# A nanobody against a response regulator's receiver domain

The surface covered by this nanobody was a helix and its neighbouring loops, where exposed hydrophobic side chains lay among polar and charged ones. It belonged to the receiver domain of a two-component response regulator from Flavobacteriaceae. Nothing was measured here: every structure and every effect on binding came from a prediction model.

Target sequence: MKMIQILIIEDDDVTNFITETKLNEIGLHHIAIVTNGQMGIDYLKGNDCPDLILLDINMPILDGWEFLAAKKRLGLCPNIPIIITTSSGRPEDRFKATTFKDIYEYLEKPVNFDVLQRLLLNLEKKKLEC

Starting nanobody: QVQLVESGGGLVQAGGSLRLSCAASGFTDSDYDVAWYRQAPGKEREWVAAISPSGGRTKYADSVKGRFTISRDNAKNTVYLQMNSLKPEDTAVYYCYVVKDKEYWGQGTQVTVSA

Predicted structure:
């Protein structure tokens, strides 16, 4: 049986710890964590594609928008769903997310993990229909 | 009302040990991660260690790994940070931190490590 592989691209160590706790509580244990957009690109170049990417937008070095642009330009792991997480409530950021095909959902921080769990269940359902 | 209260700080010589406590009150359960942060004068606050609700998962900053141990006693609603082999660069105010519905911070406890 295939185990779900999740890539987290997030620079805050405590946010990453908490997210990992909540994912583990719902049975998801195959989690890779990188802390900036460039490390995210390097991960996709050097590893099998994850089943899901959790992407923080506001990061130093290579931010989440720059990650999305580079991923598209390089053709890395097409069609892998991406959930954006952000502290931004700006409508222009939500609109910008719609310009990227792979964005499944856009969540404001702090992440409601009941919502995230529901989104993960929906992704599993869509995966089975394909 | 939720409160986080740190204790156990003080002055210690390099190479010494201290145990910090974070007593939590006002939460309805123990289902929350706890982190320790520290802030030295004139520096940005930095993460030190974290522990999962059950205590089964822990993680440490590289600068303290092998010297500090985080633990919790959920019957007492208390999280501990055992600090061994202390160095002058460990001098800081230490804060416990919880995120549930919002962010909760303690008031902090001073740790001073003399050469």
């Amino acid at each position: 049986m295939k185990m779900i592989q999740i890539l987290i691209i997030e620079d805050d160590d405590v946010t990453n710890f908490i997210t990992e706790t909540k994912l583990n509580e719902i049975g998801l244990h195959h989690i890779a964590i990188v802390t900036n957009g460039q490390m995210g690109i390097d991960y996709l170049k050097g590893n099998d594609c994850p089943d899901l990417i959790l992407l923080d937008i506001n990061m130093p070095i290579l931010d989440g928008w720059e990650f999305l642009a580079a991923k598209k330009r390089l053709g890395l792991c097409p069609n892998i769903p991406i959930i954006i997480t952000t502290s931004s409530g700006r409508p222009e950021d939500r609109f910008k997310a719609t310009t990227f095909k792979d964005i499944y959902e856009y969540l404001e921080k702090p992440v409601n993990f009941d919502v995230l769990q529901r989104l993960l269940l929906n992704l599993e359902k869509k995966k089975l229909e394909c | 009302q939720v409160q986080l209260v740190e204790s156990g700080g003080g002055l210690v010589q390099a190479g010494g040990s201290l145990r910090l406590s974070c007593a939590a009150s006002g939460f309805t359960d123990s289902d929350y991660d706890v982190a320790w942060y520290r802030q030295a004068p004139g520096k940005e606050r930095e993460w030190v260690a974290a522990i999962s609700p059950s205590g089964g998962r822990t993680k440490y900053a590289d600068s303290v790994k092998g010297r500090f141990t985080i633990s919790r006693d959920n019957a007492k609603n208390t999280v501990y940070l055992q600090m061994n082999s202390l160095k002058p660069e460990d001098t800081a105010v230490y804060y416990c931190y919880v995120v549930k519905d919002k962010e909760y911070w303690g008031q902090g406890t001073q740790v001073t490590v003399s050469a």

Residues are numbered sequentially along each chain, without an antibody numbering scheme. The target's helix presented Asp13, Val14, Phe17, Ile18, Glu20, Thr21, Lys22 and Asn24, with Asp12, Lys109 and Pro110 in nearby loops. A script chose the substitutions, and each design was built on and compared with the template, meaning the best design up to that point.

## CDR2 and its neighbours along the helix

The first design changed the nanobody's arginine 57 to histidine and was predicted to bind much more weakly. Arg57, in CDR2, had lain against the target's Phe17, Glu20 and Thr21, forming a salt bridge with Glu20 and hydrogen bonds to Thr21 and the Phe17 backbone. With histidine, the model could not place the nanobody reliably. A shorter, mostly neutral side chain probably could not cover the same stretch of helix.

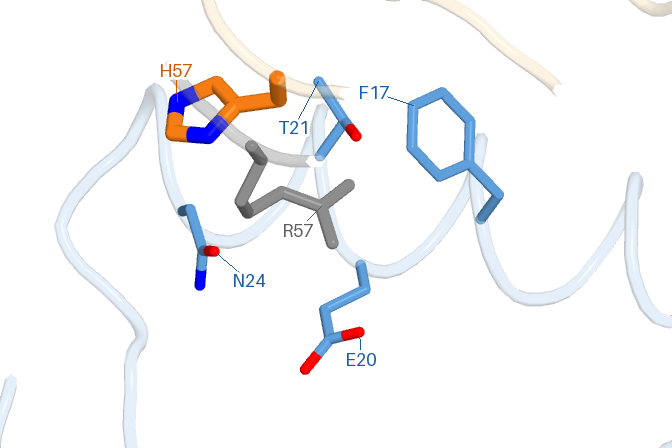
Arginine 57 to histidine, with the old side chain in gray, the new one in orange, and the target's Phe17, Glu20, Thr21 and Asn24 in blue. Dashes in these pictures mark polar contacts in a single prediction; only those that persist from model to model count as bonds in the text.

Changing arginine 57 to asparagine also gave a far poorer predicted binder, again with no dependable arrangement of the complex. Asparagine can donate hydrogen bonds, but it has neither a positive charge for Glu20 nor a long stem to lay against Phe17. Polarity alone seemed insufficient.

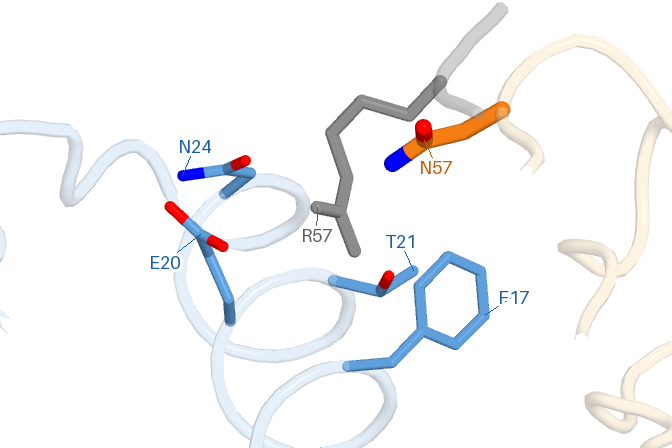
Arginine 57 to asparagine, beside the target's Phe17, Glu20, Thr21 and Asn24.

The next design combined aspartate 33 to asparagine, alanine 50 to tryptophan and serine 52 to isoleucine, and the predicted effect was strongly negative. Asp33, in CDR1, had touched the target's Phe17, Ile18 and Thr21 and hydrogen-bonded to Thr21. Ala50 and Ser52, in CDR2, had both rested on Phe17. Enlarging these small residues may have crowded the ring, but the resulting complex was too uncertain to show it, and no single substitution could be blamed.

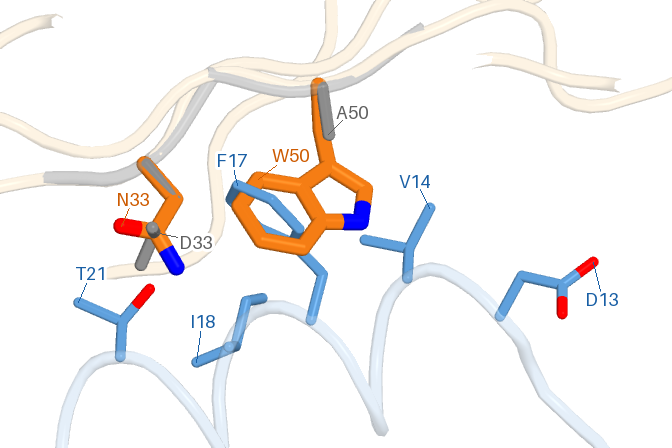
Aspartate 33 to asparagine and alanine 50 to tryptophan, overlaid on the template's pose near the target's Val14, Phe17, Ile18 and Thr21.

With arginine 57 to lysine, tyrosine 97 to phenylalanine and valine 99 to arginine, the modelled interaction became much weaker. In CDR3, Tyr97 had packed against the target's Val14 and Val99 against Ile18. No trustworthy binding mode emerged for the new design. Lysine kept the charge at position 57 but offered fewer ways to hydrogen-bond, while Arg99 put a charge where a hydrophobic contact had been. Either could have contributed.

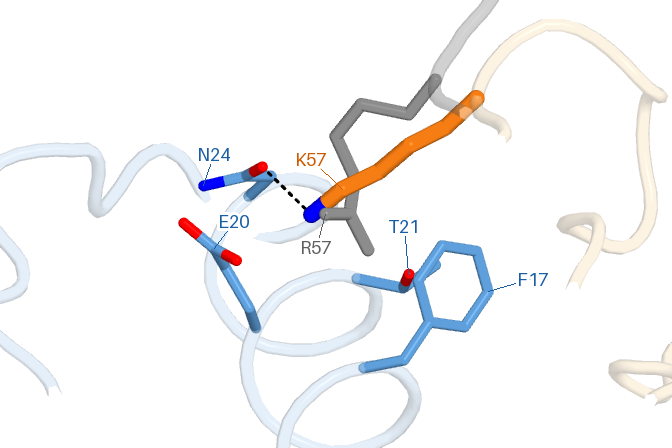
Arginine 57 to lysine, shown with the target's Phe17, Glu20, Thr21 and Asn24.

Aspartate 31 to glutamate, serine 52 to lysine and valine 99 to glycine were together predicted to be highly damaging. Asp31, in CDR1, had formed a salt bridge with the target's Lys22 while lying close to the similarly charged Glu25. The new design's position on the target was unresolved. Plausibly, glycine left Ile18 uncovered or lysine was too large beside Phe17, though the effects could not be separated.

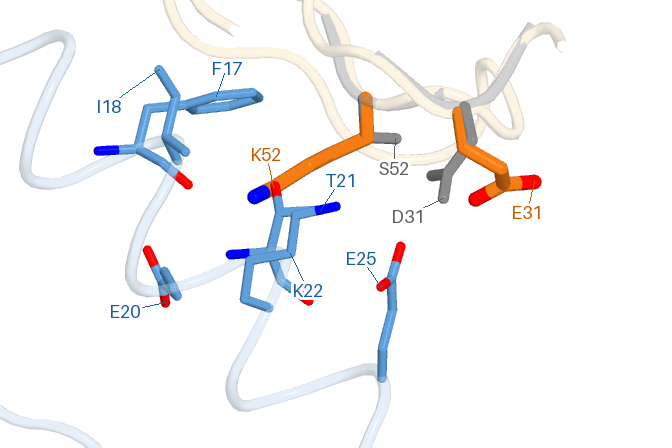
Serine 52 to lysine and aspartate 31 to glutamate, superimposed on the template's pose with the target's Phe17, Thr21, Lys22 and Glu25.

## CDR1 and CDR3 over Val14 and Ile18

Tyrosine 97 to histidine, made alone, was predicted to bind more weakly. Where tyrosine had packed against the target's Val14, histidine only grazed it. The smaller, more polar ring was probably a poorer cover for the valine in this template.

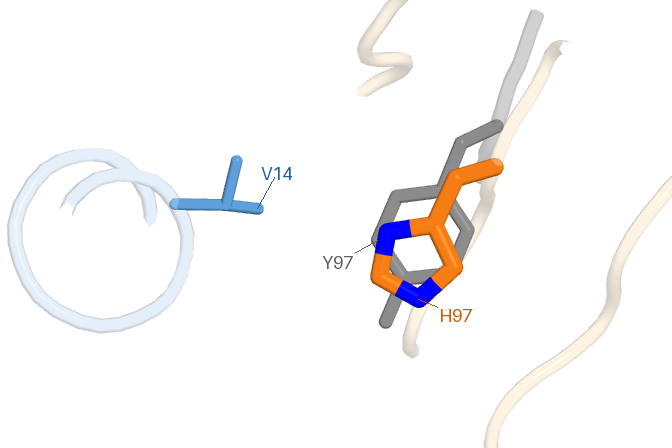
Tyrosine 97 to histidine, next to the target's Val14.

Replacing aspartate 33 with leucine produced a much poorer predicted binder, which the model could not dock with confidence. Leucine might have seemed a natural partner for the target's Phe17 and Ile18, but it could not keep the hydrogen bond to Thr21, and its branched shape may have fitted badly. Hydrophobicity by itself was apparently not enough.

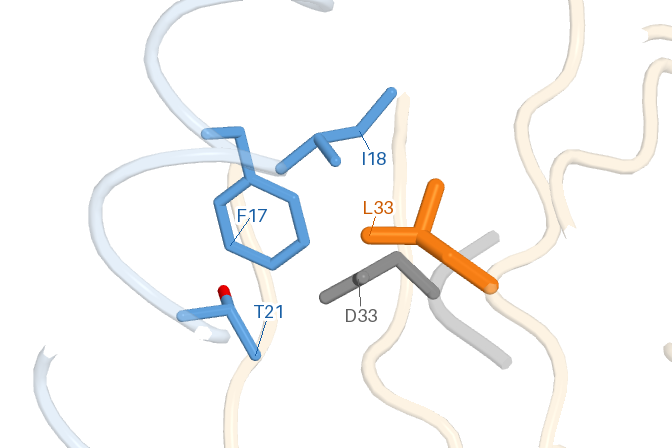
Aspartate 33 to leucine, facing the target's Phe17, Ile18 and Thr21.

A design carrying aspartate 33 to phenylalanine, tyrosine 97 to histidine and valine 99 to leucine was predicted to be tolerated, with essentially no net change. Phe33 also gave up the hydrogen bond, but it packed against the target's Phe17, Ile18 and Thr21 and reached Lys22. Leu99 stayed on Ile18, and the nanobody's Asp31 no longer sat near Glu25. Meanwhile, His97 made no lasting contact, and the nanobody's Ala35 and Tyr37 lost their packing on Val14. Gains at one end of the helix may have offset losses at the other. The starting nanobody remained the template.

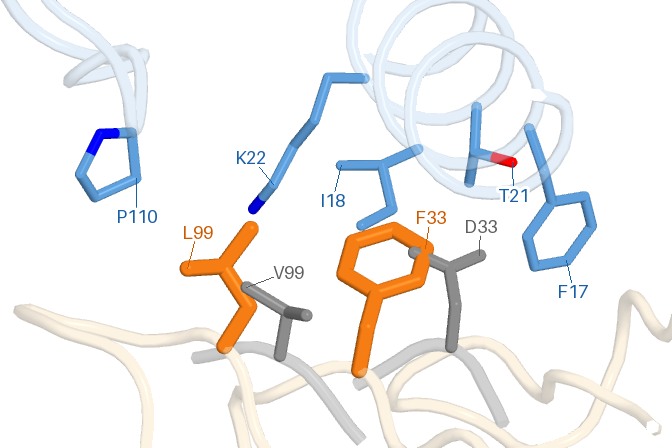
Aspartate 33 to phenylalanine and valine 99 to leucine, with the target's Phe17, Ile18, Thr21, Lys22 and Pro110.

## Around Phe17 and the rim of the site

Glycine 56 to aspartate was predicted to bind more tightly, and this design became the template. Neither residue at this CDR2 position touched the target consistently, so the contacts did not explain the gain. An effect on the shape of the loop was one possibility.

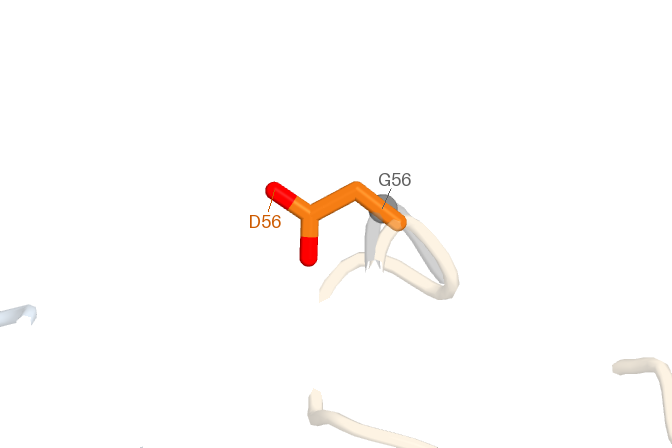
Glycine 56 to aspartate, with no target residue near enough to be drawn.

On the new template, isoleucine 51 to leucine, serine 52 to histidine and threonine 58 to aspartate had a strongly negative predicted effect. Ile51 and Thr58 had only brushed the target's Phe17, whereas Ser52 had packed against it. The model found no convincing placement for this design. It was another case of a larger residue at position 52, although that substitution was never made alone.

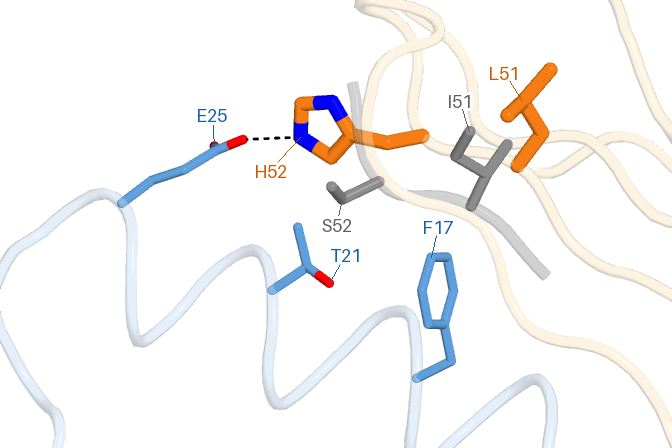
Serine 52 to histidine and isoleucine 51 to leucine, near the target's Phe17, Thr21 and Glu25.

The modelled interaction also weakened sharply with aspartate 31 to glycine, alanine 35 to aspartate and proline 53 to aspartate. Glycine could not form the salt bridge to the target's Lys22, and the new aspartates replaced nonpolar residues that had rested on Val14 and Thr21, respectively. Burying a charge against valine is usually costly, but the complex was too poorly defined to single out a cause.

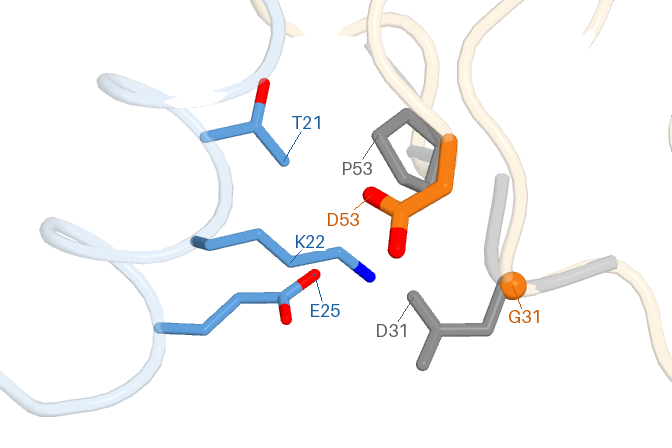
Proline 53 to aspartate and aspartate 31 to glycine, laid over the template's pose beside the target's Thr21, Lys22 and Glu25.

Lysine 59 to isoleucine gave a better predicted binder and was carried forward with Asp56. In the template, Lys59 of CDR2 had packed against the target's Phe17 and formed a salt bridge with Asp13. Isoleucine kept only the packing, and the nanobody's Tyr97 also lost its contact with Val14. Exposed salt bridges often contribute little, so a compact hydrophobic partner for Phe17 may have been worth more.

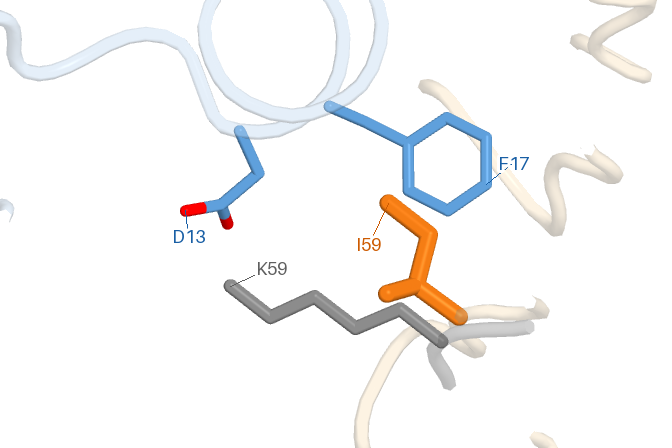
Lysine 59 to isoleucine, alongside the target's Asp13 and Phe17.

Next came isoleucine 51 to valine, arginine 57 to lysine and valine 99 to isoleucine, a combination predicted to bind far more weakly. Val51 skimmed the target's Phe17 as its predecessor had, and Ile99 added Pro110 to its contact with Ile18. Lys57 still touched Phe17 and hydrogen-bonded to Asn24, but arginine's salt bridge to Glu20 and its hydrogen bonds to Thr21 and the Phe17 backbone were gone. The nanobody's Asp33 and Ser52 also came away from Phe17. Given the earlier results at position 57, lysine was the likeliest cause, though it was not isolated.

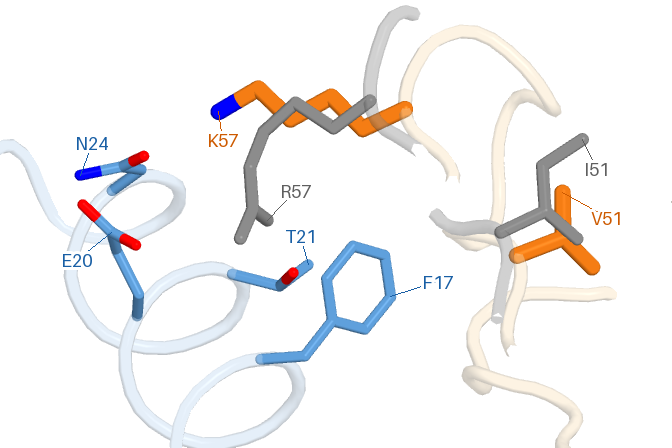
Arginine 57 to lysine and isoleucine 51 to valine, with the target's Phe17, Glu20, Thr21 and Asn24.

Isoleucine 59 to serine was predicted to be very damaging. Serine still touched the target's Phe17, and the nanobody's Tyr97 regained Val14, so the contacts alone did not account for the loss. Isoleucine and the stem of lysine both offer more nonpolar surface than serine, which suggested that how fully Phe17 was covered mattered.

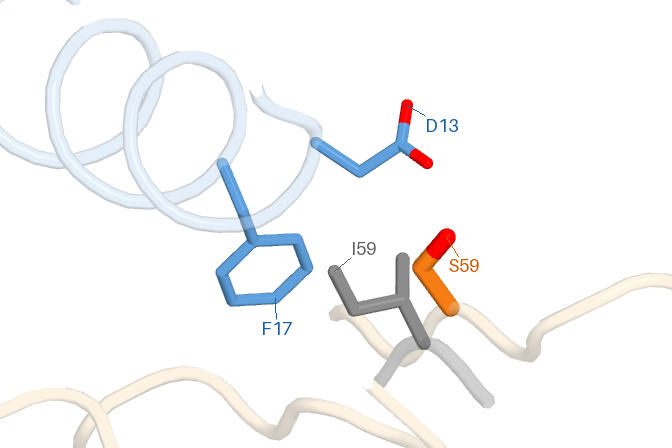
Isoleucine 59 to serine, beside the target's Asp13 and Phe17.

## From Lys22 to the Pro110 loop

Aspartate 33 to phenylalanine, proline 53 to serine and glutamate 103 to tyrosine were together predicted to be advantageous, and all were kept. Phe33 again traded the hydrogen bond to the target's Thr21 for packing that ran from Phe17 to Lys22. Ser53 lost proline's contact with Thr21. In CDR3, Glu103 had touched Pro110, and Tyr103 lay against both Pro110 and Lys109.

Elsewhere on the nanobody, Asp31 gained a salt bridge to Lys22 and no longer lay near Glu25, and Trp47 gained a hydrogen bond to Asp13. Arg57 picked up packing on Thr21 but lost its hydrogen bond to the Phe17 backbone, and Ser52 lost contact with that residue. The broader aromatic packing was a plausible source of the gain, but no one substitution could take the credit.

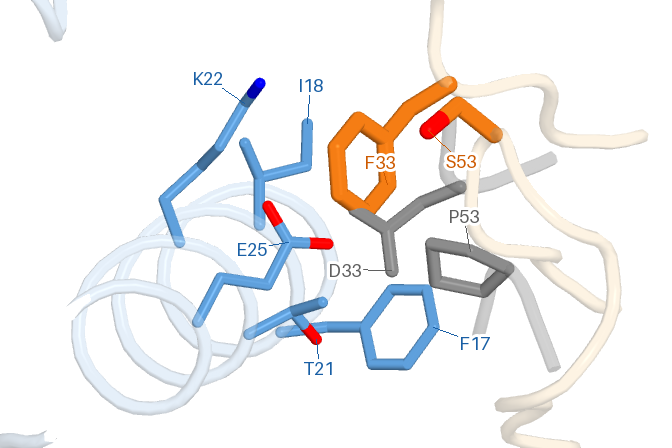
Aspartate 33 to phenylalanine and proline 53 to serine, with the target's Phe17, Ile18, Thr21, Lys22 and Glu25.

## What the target asked of a binder

That last design was the best overall. It differed from the start by Phe33, Ser53, Asp56, Ile59 and Tyr103, had a confidently modelled interface, and was predicted to bind much more tightly.

Final nanobody: QVQLVESGGGLVQAGGSLRLSCAASGFTDSDYFVAWYRQAPGKEREWVAAISSSGDRTIYADSVKGRFTISRDNAKNTVYLQMNSLKPEDTAVYYCYVVKDKYYWGQGTQVTVSA

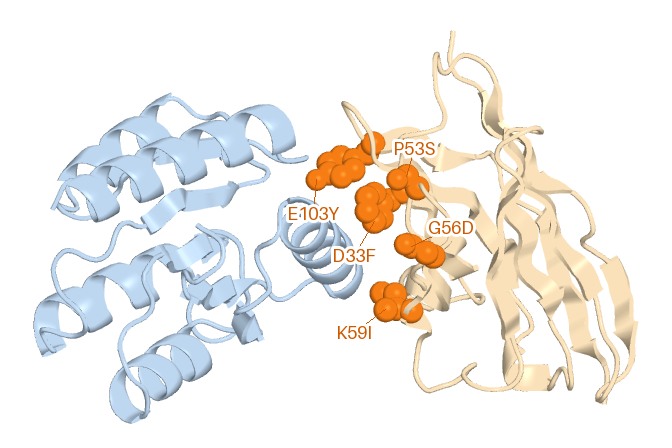
The final complex, with the target in pale blue, the nanobody in pale orange, and side chains that differ from the start as orange spheres.

The predictions favored close cover of the target's Phe17, supplied by the nanobody's Phe33, Ala50, Arg57 and Ile59. Position 59 did best with a branched hydrophobic residue. Position 57 did best with arginine, which in the final model also lay against Thr21 and hydrogen-bonded to Asn24. At position 33, aspartate or, in combination with other substitutions, phenylalanine fared better than leucine.

Around this centre, the favored design kept Ala35 and the framework's Tyr37 and Trp47 on the target's Val14, and the hydrophobic Val99 on Ile18 and Pro110. It set the aromatic Tyr103 against Lys109 and Pro110 and the acidic Asp31 opposite Lys22. Aspartate was preferred to glycine at position 56 for reasons that remained unclear.

The predictions argued most directly against histidine or asparagine at position 57, serine at 59, leucine at 33 and, less strongly, histidine alone at 97. On the weaker evidence of combined substitutions, they also discouraged lysine at 57, bulky residues at 50 and 52, glycine at 99, and new charges facing the target's Val14 or Ile18.